Q: The target is a SWIM-type domain-containing protein from Lyophyllaceae.

Target sequence: MPSAELLRIADAVIDSVENEELTDELIHKLHSVFPETIVTGALDLIDRENVIKYIIPHSYPQYQVLGSTDIYTVLLDMTISTTPFFCSCPAFAYAVLSSGSHMMCKHVLAARLANKLSLFIARPMTPEDLQAMMVRQFKLHEPAESQAQASE

Starting minibinder sequence: SLKEVVKEKLEEHGYDDLAEKFDELESDDELKKKFGDKADALVFYVAALFDQDPELAIEAIKKIFQ

Backbone model:
Amino acid sequence: MPSAELLRIADAVIDSVENEELTDELIHKLHSVFPETIVTGALDLIDRENVIKYIIPHSYPQYQVLGSTDIYTVLLDMTISTTPFFCSCPAFAYAVLSSGSHMMCKHVLAARLANKLSLFIARPMTPEDLQAMMVRQFKLHEPAESQAQASE
Amino acid sequence: SLKEVVKEKLEEHGYDDLAEKFDELESDDELKKKFGDKADALVFYVAALFDQDPELAIEAIKKIFQ
């Protein structure tokens, strides 16, 4: 389970990104703090332009990260005291929330780095769109056949 | 715990019945079947939305549990 000290170090490395550049020094620092697969996966998502920042006027932005099989919602900078970020992906649920074996999934890391590097695709979103996307996200794996089964 | 924070916010807004749904995610067989491994993610999602806009969060919770 990641310690509070490790989380502070990880945050410091991410926050140290300056001049909107992905330098060899930054990549080396990331590999010193995060598992290799998390760093490689996050950088690949950014390189493929798979991080979308939805801008909601007067509210927190929502991020969507396009995975290989699904689209995942990422929330950053939450003011809730226990966890400042969230992702809808299975790795976040299992490795971050349930087991605590990881500090964050590759999607959260990708969104945080993309935001620091300005390497995201920006799109506008209304608050109603955010609400709809969140409701749909929890029903993403409930096809119409599942609703028919509930009619028994 | 984050679930307790969500429950307290719901109770403060007068939605004690919705707050009880979050306890039932672990005890009610139908809710456990519906949400399964998504229960922790649901709590995080709701907590994040509550911080942004409580009315939108409450509406989303109502739709999710309907």
């Amino acid at each position: 389970m990641p310690s509070a000290e490790l989380l502070r170090i990880a945050d410091a490395v991410i926050d140290s990104v300056e001049n909107e550049e992905l330098t060899d020094e930054l990549i080396h620092k990331l590999h010193s703090v995060f598992p290799e697969t998390i760093v490689t996966g996050a950088l690949d998502l950014i390189d493929r332009e798979n991080v979308i920042k939805y801008i909601i006027p007067h509210s927190y932005p929502q991020y969507q990260v396009l995975g290989s099989t699904d689209i995942y919602t990422v929330l950053l900078d939450m003011t809730i005291s226990t966890t400042p970020f969230f992702c809808s992906c299975p790795a976040f649920a299992y490795a971050v929330l349930s087991s605590g074996s990881h500090m964050m999934c590759k999607h959260v890391l990708a969104a945080r780095l993309a935001n620091k590097l300005s390497l995201f695709i920006a799109r506008p979103m209304t608050p109603e769109d955010l609400q709809a996307m969140m409701v749909r996200q929890f029903k993403l794996h409930e096809p119409a056949e599942s609703q028919a089964q509930a009619s028994e | 715990s984050l679930k307790e924070v969500v429950k307290e916010k719901l109770e403060e807004h007068g939605y004690d019945d919705l707050a009880e749904k979050f306890d039932e995610l672990e005890s009610d067989d139908e809710l456990k079947k519906k949400f399964g491994d998504k229960a922790d993610a649901l709590v995080f999602y709701v907590a994040a939305l509550f911080d942004q806009d409580p009315e939108l969060a409450i509406e989303a919770i109502k739709k999710i549990f309907q």

A: All structures and binding outcomes discussed here are computed predictions, not measurements.

Q: What does D40N do in the binder?

A: D40, in helix 4, only grazes target L97. The variant ranks about level with the starting design, which remains the current lead. N40 grazes L97 just as lightly, so the negative charge seems to matter little here.

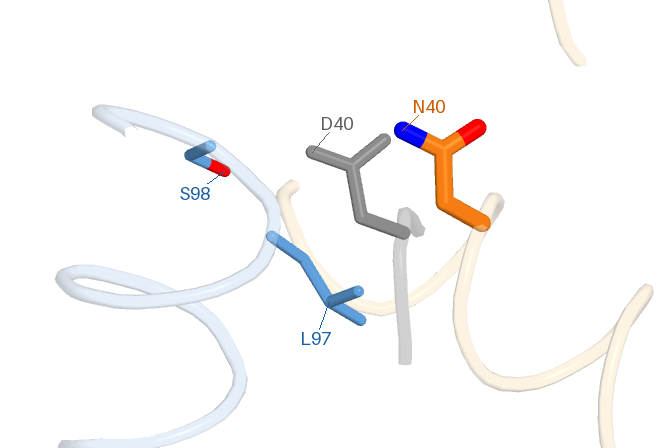
D40N is shown near target L97 and S98, with the old side chain gray, the new one orange and target residues blue. In every panel, a dashed line is a polar contact in that particular model; the discussion ignores those that don't recur across predictions.

Q: And A47Q, in the same helix?

A: A47 has only marginal contact with target I80. This variant ranks worse and is dropped. It has no reliable placement on the target, so contacts cannot explain the loss, though there may be too little room for glutamine.

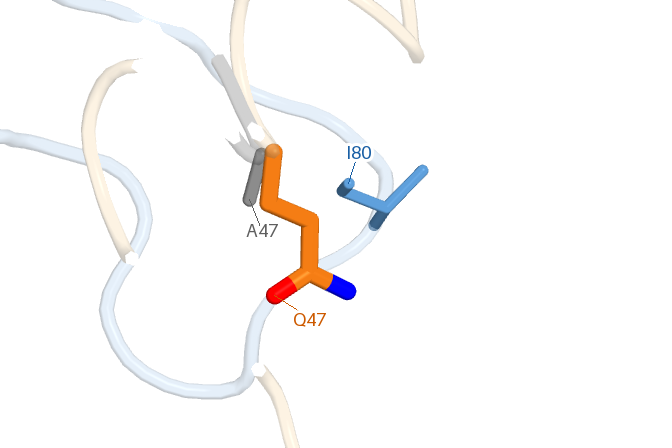
A47Q is shown beside target I80.

Q: What about Y45L?

A: Y45 lies against target T73, F86, M134 and F138. With leucine, the modelled interaction gets weaker. The binder's position becomes uncertain, perhaps because the shorter side chain cannot span that patch and has no polar group to compensate.

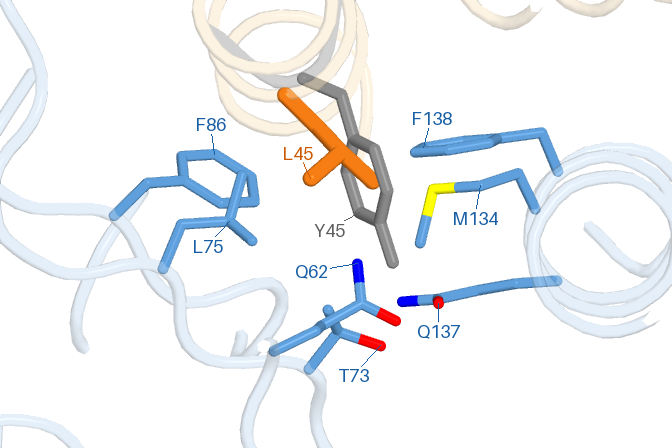
Y45L appears among target Q62, T73, F86, M134 and F138.

Q: How do A41S, L49F and Q52M fare together?

A: In helix 4, A41 rests on target F86, L49 on target L130 and M134, and Q52 on target Y60. The variant scores below the current lead. No dependable arrangement emerges. A polar serine or a bulky phenylalanine could disturb the hydrophobic packing, but no single replacement can be blamed.

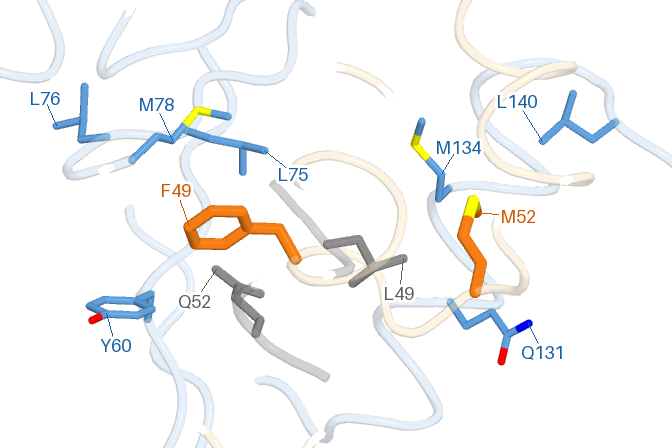
L49F and Q52M are drawn with target residues including Y60, M78 and M134.

Q: What happens with K38I?

A: K38, in helix 4, just brushes target F138. The replacement is predicted to be harmful. The complex is too uncertain to show why, but a hydrophobic side chain near an aromatic ring evidently brings no automatic gain.

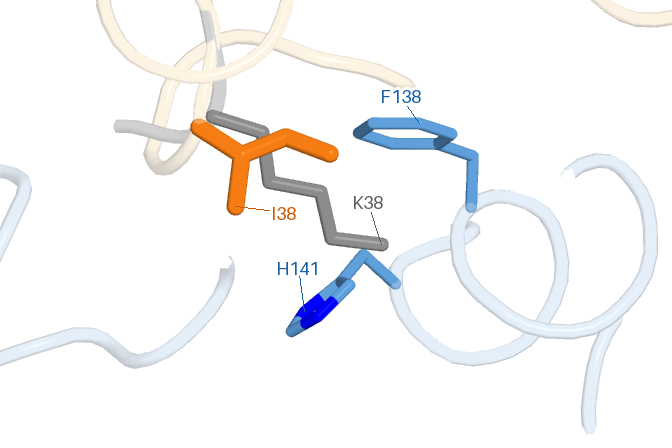
K38I is shown with target F138 and H141.

Q: And A60W, in helix 5?

A: A60 lightly touches target Q131 and V135. Tryptophan ranks worse. The binder cannot be placed with confidence, possibly because so large a ring holds the helix away from the target.

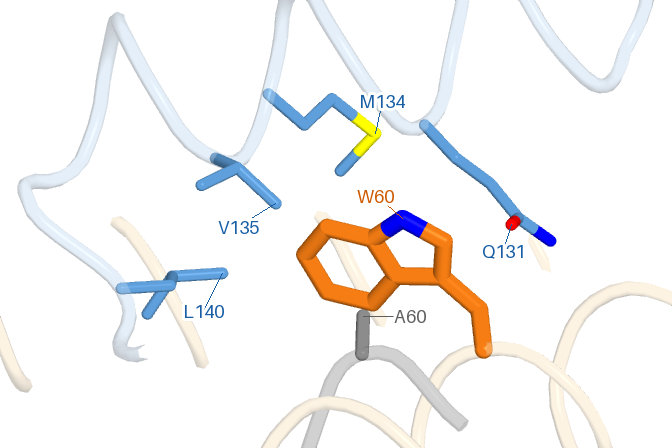
A60W appears near target Q131, M134 and V135.

Q: What comes of combining L2F, K38T and Q52V?

A: L2, in helix 1, has no consistent target contact, while K38 brushes target F138 and Q52 rests on target Y60. The variant scores far below the starting design, which is still the current lead. Its placement is unresolved, and the effects of the three replacements cannot be separated.

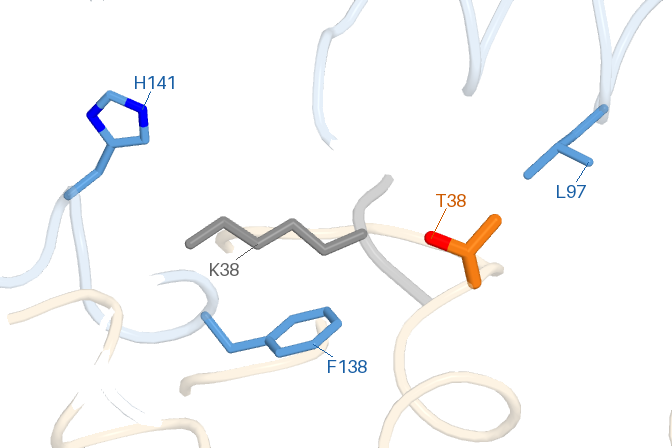
K38T is overlaid on the earlier pose, near target L97, F138 and H141.

Q: What does A48L do?

A: A48, in helix 4, sits against target M78. The modelled interaction gets stronger, and this variant becomes the current lead. L48 lies against target Y60 instead. The longer hydrophobic side chain probably reaches an aromatic surface that alanine cannot, letting the helix settle differently.

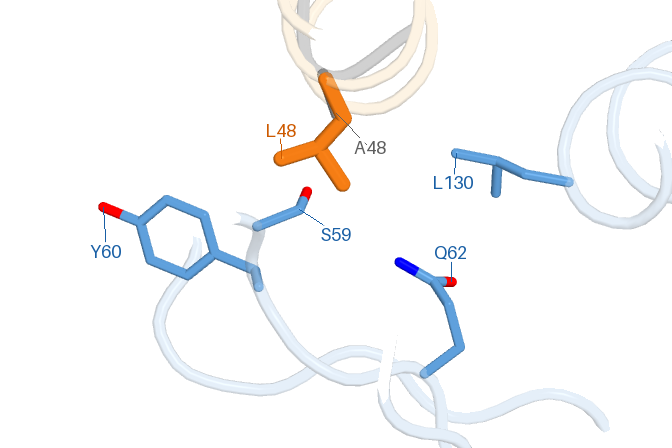
A48L is shown with target Y60, Q62 and L130, the old binder overlaid on the new pose.

Q: With L48 in place, what about Y45Q?

A: Y45 now contacts target T73, L75, L130, M133, M134 and F138. The variant ranks far better and takes over as the current lead. Q45 still packs against L75 and M134 and forms hydrogen bonds to target Q62 and Q137, although binder F35 loses target L140. This largely hydrophobic patch includes polar groups, and glutamine's amide probably satisfies them as tyrosine does not.

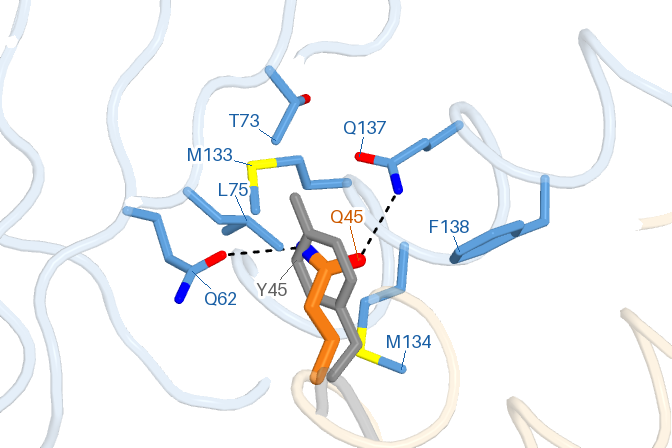
Y45Q appears among target Q62, L75, M134 and Q137.

Q: How about D53F, L56K and K63E together?

A: Loop residue D53 has no stable target partner. In helix 5, L56 touches target P127, E128 and Q131, with a backbone hydrogen bond to Q131, and K63 touches target V135. The modelled interaction gets much weaker, so none is kept. F53 reaches target S59 and P127, K56 forms a salt bridge with E128 but lacks the backbone bond, and E63 stays on V135. Elsewhere, binder L31 and I64 gain contacts, while D40 loses target I80 and Q52 loses target I56 and P127. The losses may outweigh the gains, but the responsible replacement is unclear.

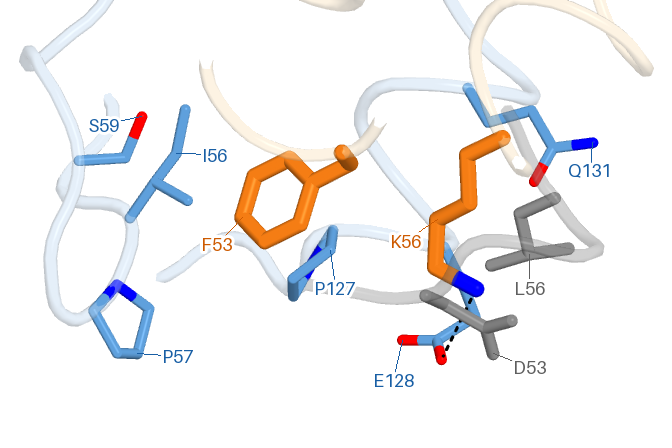
L56K and D53F are drawn with target S59, P127, E128 and Q131.

Q: What if L48A restores the original alanine?

A: L48 rests on target Y60. The reversal is predicted to be harmful, so leucine stays. A48 only skims target L75 and I80, and the binder shifts, gaining some contacts but losing those of D37, K38 and D40 with target L97, F86 and I80. This suggests that leucine helps set the binder's orientation.

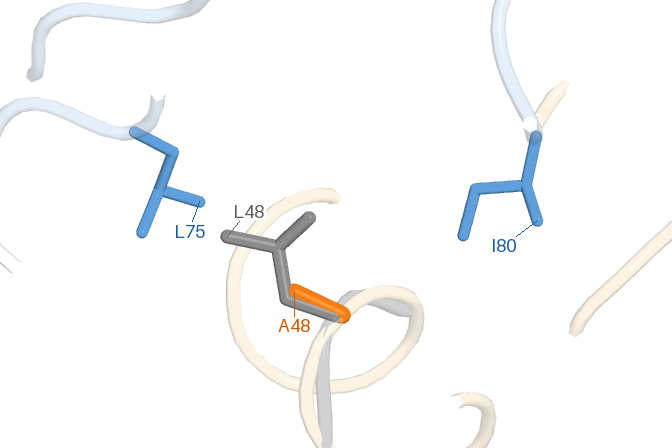
L48A is shown near target L75 and I80, the old binder overlaid on the new pose.

Q: And K34R with D40N and L56K?

A: K34, in helix 3, touches target H141. D40 now lies against target I80 and S81, hydrogen bonding to the latter, and L56 contacts target P127, E128 and Q131. The combination scores above the current lead and replaces it. R34 meets target L140, N40 retains I80, and K56 adds a salt bridge to E128 while preserving the packing and the backbone bond to Q131. Binder K38 also gains target F138, and F44 gains target L75 and D77. The charge pairing plausibly helps, but it also occurs in the rejected variant with D53F and K63E, and no replacement earns the credit alone.

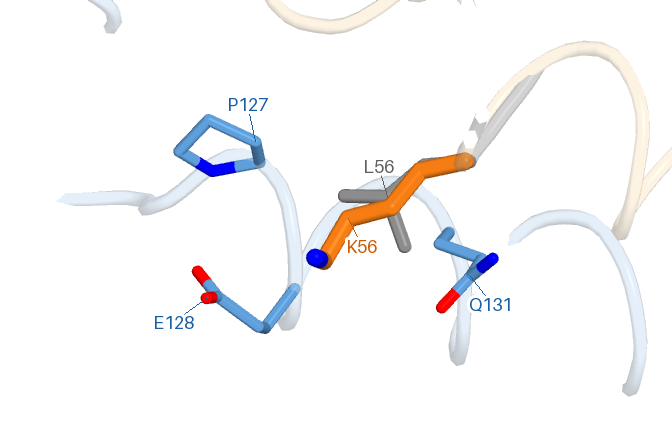
L56K appears beside target P127, E128 and Q131.

Q: What does Q45V do from there?

A: Q45 now hydrogen bonds to target Q62 and packs against target L75 and M134. Valine ranks far worse. It keeps that packing and adds target F138, but the hydrogen bond disappears, and binder F44 loses target L75 and D77. Extra hydrophobic contact apparently cannot stand in for the amide.

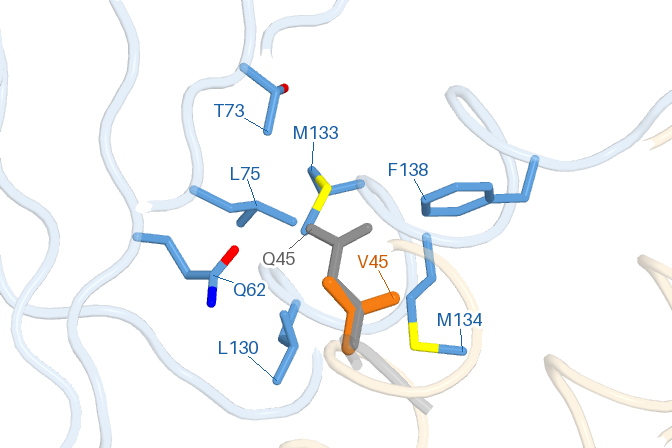
Q45V is drawn among target Q62, L75, M134 and F138.

Q: And K56R?

A: K56 lies along target P127, E128 and Q131, pairing its charge with E128. The replacement is predicted to be harmless but no real gain, so lysine stays. R56 covers the same residues and hydrogen bonds to Q131 without the salt bridge, while binder D53 gains P127. The bridge therefore seems dispensable, or these contacts make up for it.

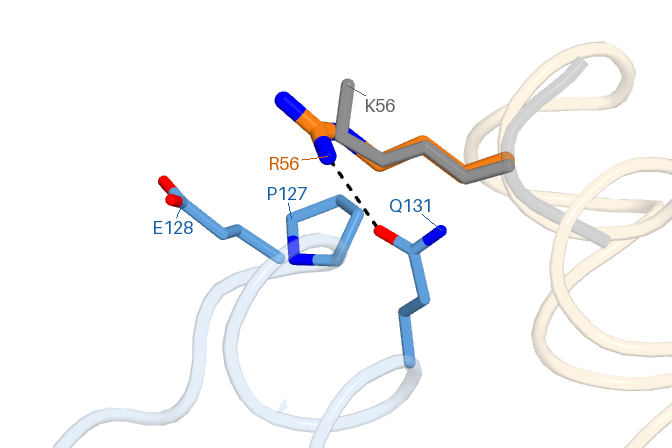
K56R is shown against target P127, E128 and Q131.

Q: How does L48Y fare?

A: L48 still sits on target Y60. With tyrosine, the variant scores far below the current lead. Y48 contacts target Y60, L75 and M78 and hydrogen bonds to the backbone of target Y60 and P61. However, the binder moves: D37 loses target L97, and K38 loses target F86 and F138, while other contacts form. The ring is probably too large for the arrangement that leucine supports.

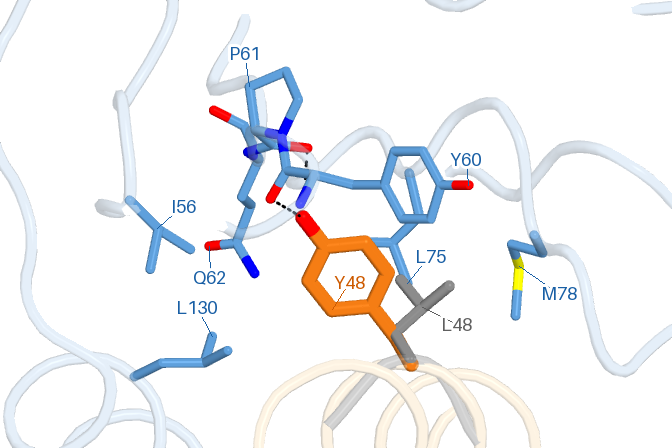
L48Y appears with target Y60, P61, L75 and M78, the old binder overlaid on the new pose.

Q: What about Q45F?

A: Q45 has its hydrogen bond to target Q62 and its packing against target L75 and M134. The modelled interaction gets far weaker. F45 spreads across target T73, L75, L130, M133, M134 and F138, much like the earlier tyrosine, but cannot hydrogen bond to Q62. Again, the polar match appears to count for more than broad packing.

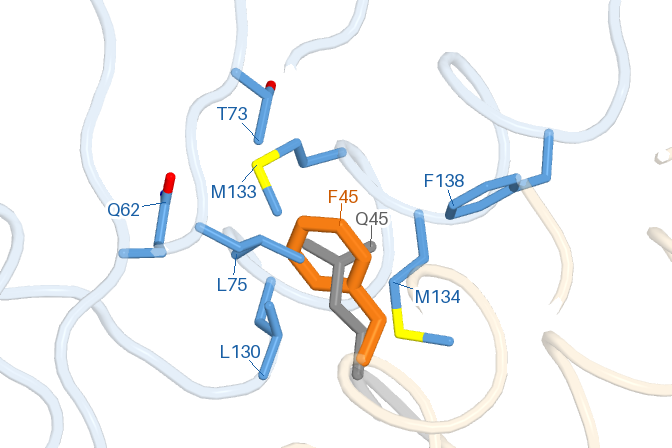
Q45F is shown among target Q62, L75, M133, M134 and F138.

Q: And Q45D?

A: This replaces the same glutamine, next to target Q62, L75 and M134. Aspartate is predicted to be very harmful. There is no trustworthy pose to inspect, but its shorter side chain may fall short of Q62, and burying a charge among hydrophobic residues is usually costly.

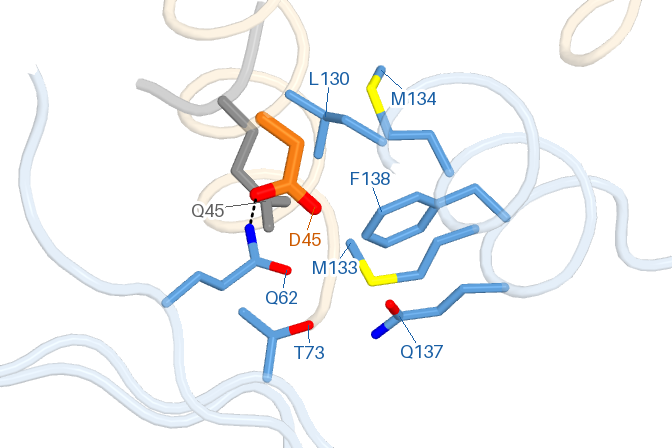
Q45D is drawn near target Q62, M134, Q137 and F138.

Q: What happens with R34W, F44M and Q45S together?

A: R34 touches target L140, F44 lies against target Y60, L75, D77 and M78, and Q45 bonds to target Q62. The variant ranks far worse and is set aside. Where it would sit is unclear. Serine's short reach would fit the other results at position 45, but either accompanying replacement could also be responsible.

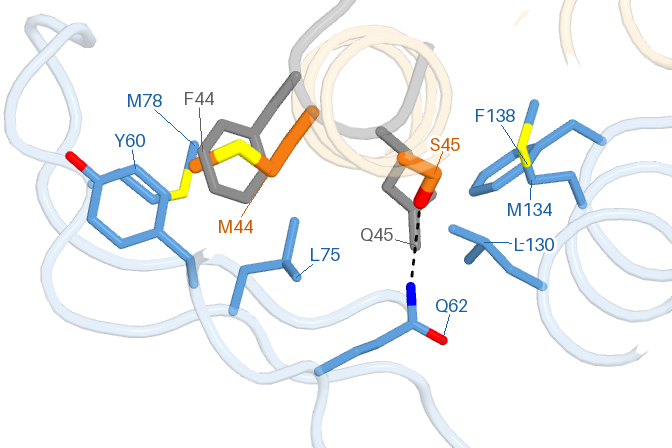
F44M and Q45S appear with target Y60, Q62, L75, M78 and M134.

Q: Which design ranks best overall?

A: The one carrying K34R, D40N, Y45Q, A48L and L56K. It ranks far better than the start, and its interface is predicted with confidence.

Final sequence: SLKEVVKEKLEEHGYDDLAEKFDELESDDELKKRFGDKANALVFQVALLFDQDPEKAIEAIKKIFQ

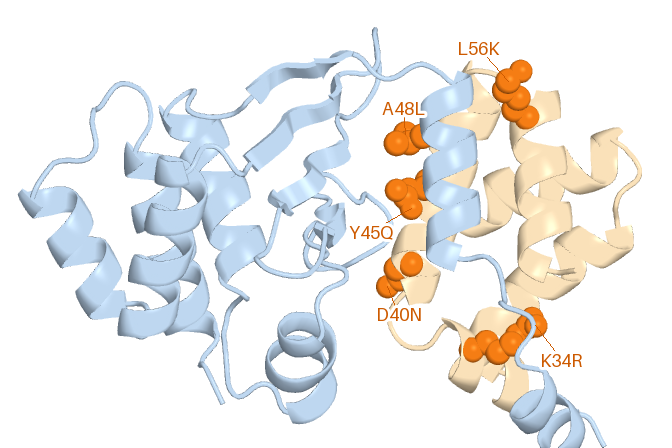
The whole final complex is shown with the target pale blue, the binder pale orange and the side chains that differ from the start as orange spheres.

Q: What does this target want from a binder?

A: The predictions favor a mostly hydrophobic face on helix 4, with F44 against target Y60, L75 and M78, L49 against target L130 and M134, and A41 and L42 against target F86 and F138. The clearest preferences are glutamine at 45, whose neutral amide reaches target Q62, and a medium-sized hydrophobic side chain, leucine, at 48 against target Y60. On helix 5, lysine and arginine do about equally well at 56 near target E128, while E59, K63 and I64 meet target Q131, V135 and F138.

The predictions disfavor aromatic, purely hydrophobic or short acidic side chains at 45, and alanine or tyrosine at 48. In the starting design, they also disfavor isoleucine at 38 and the larger side chains tried at 47 and 60. Overall, they favor matching size and polarity over simply adding contacts.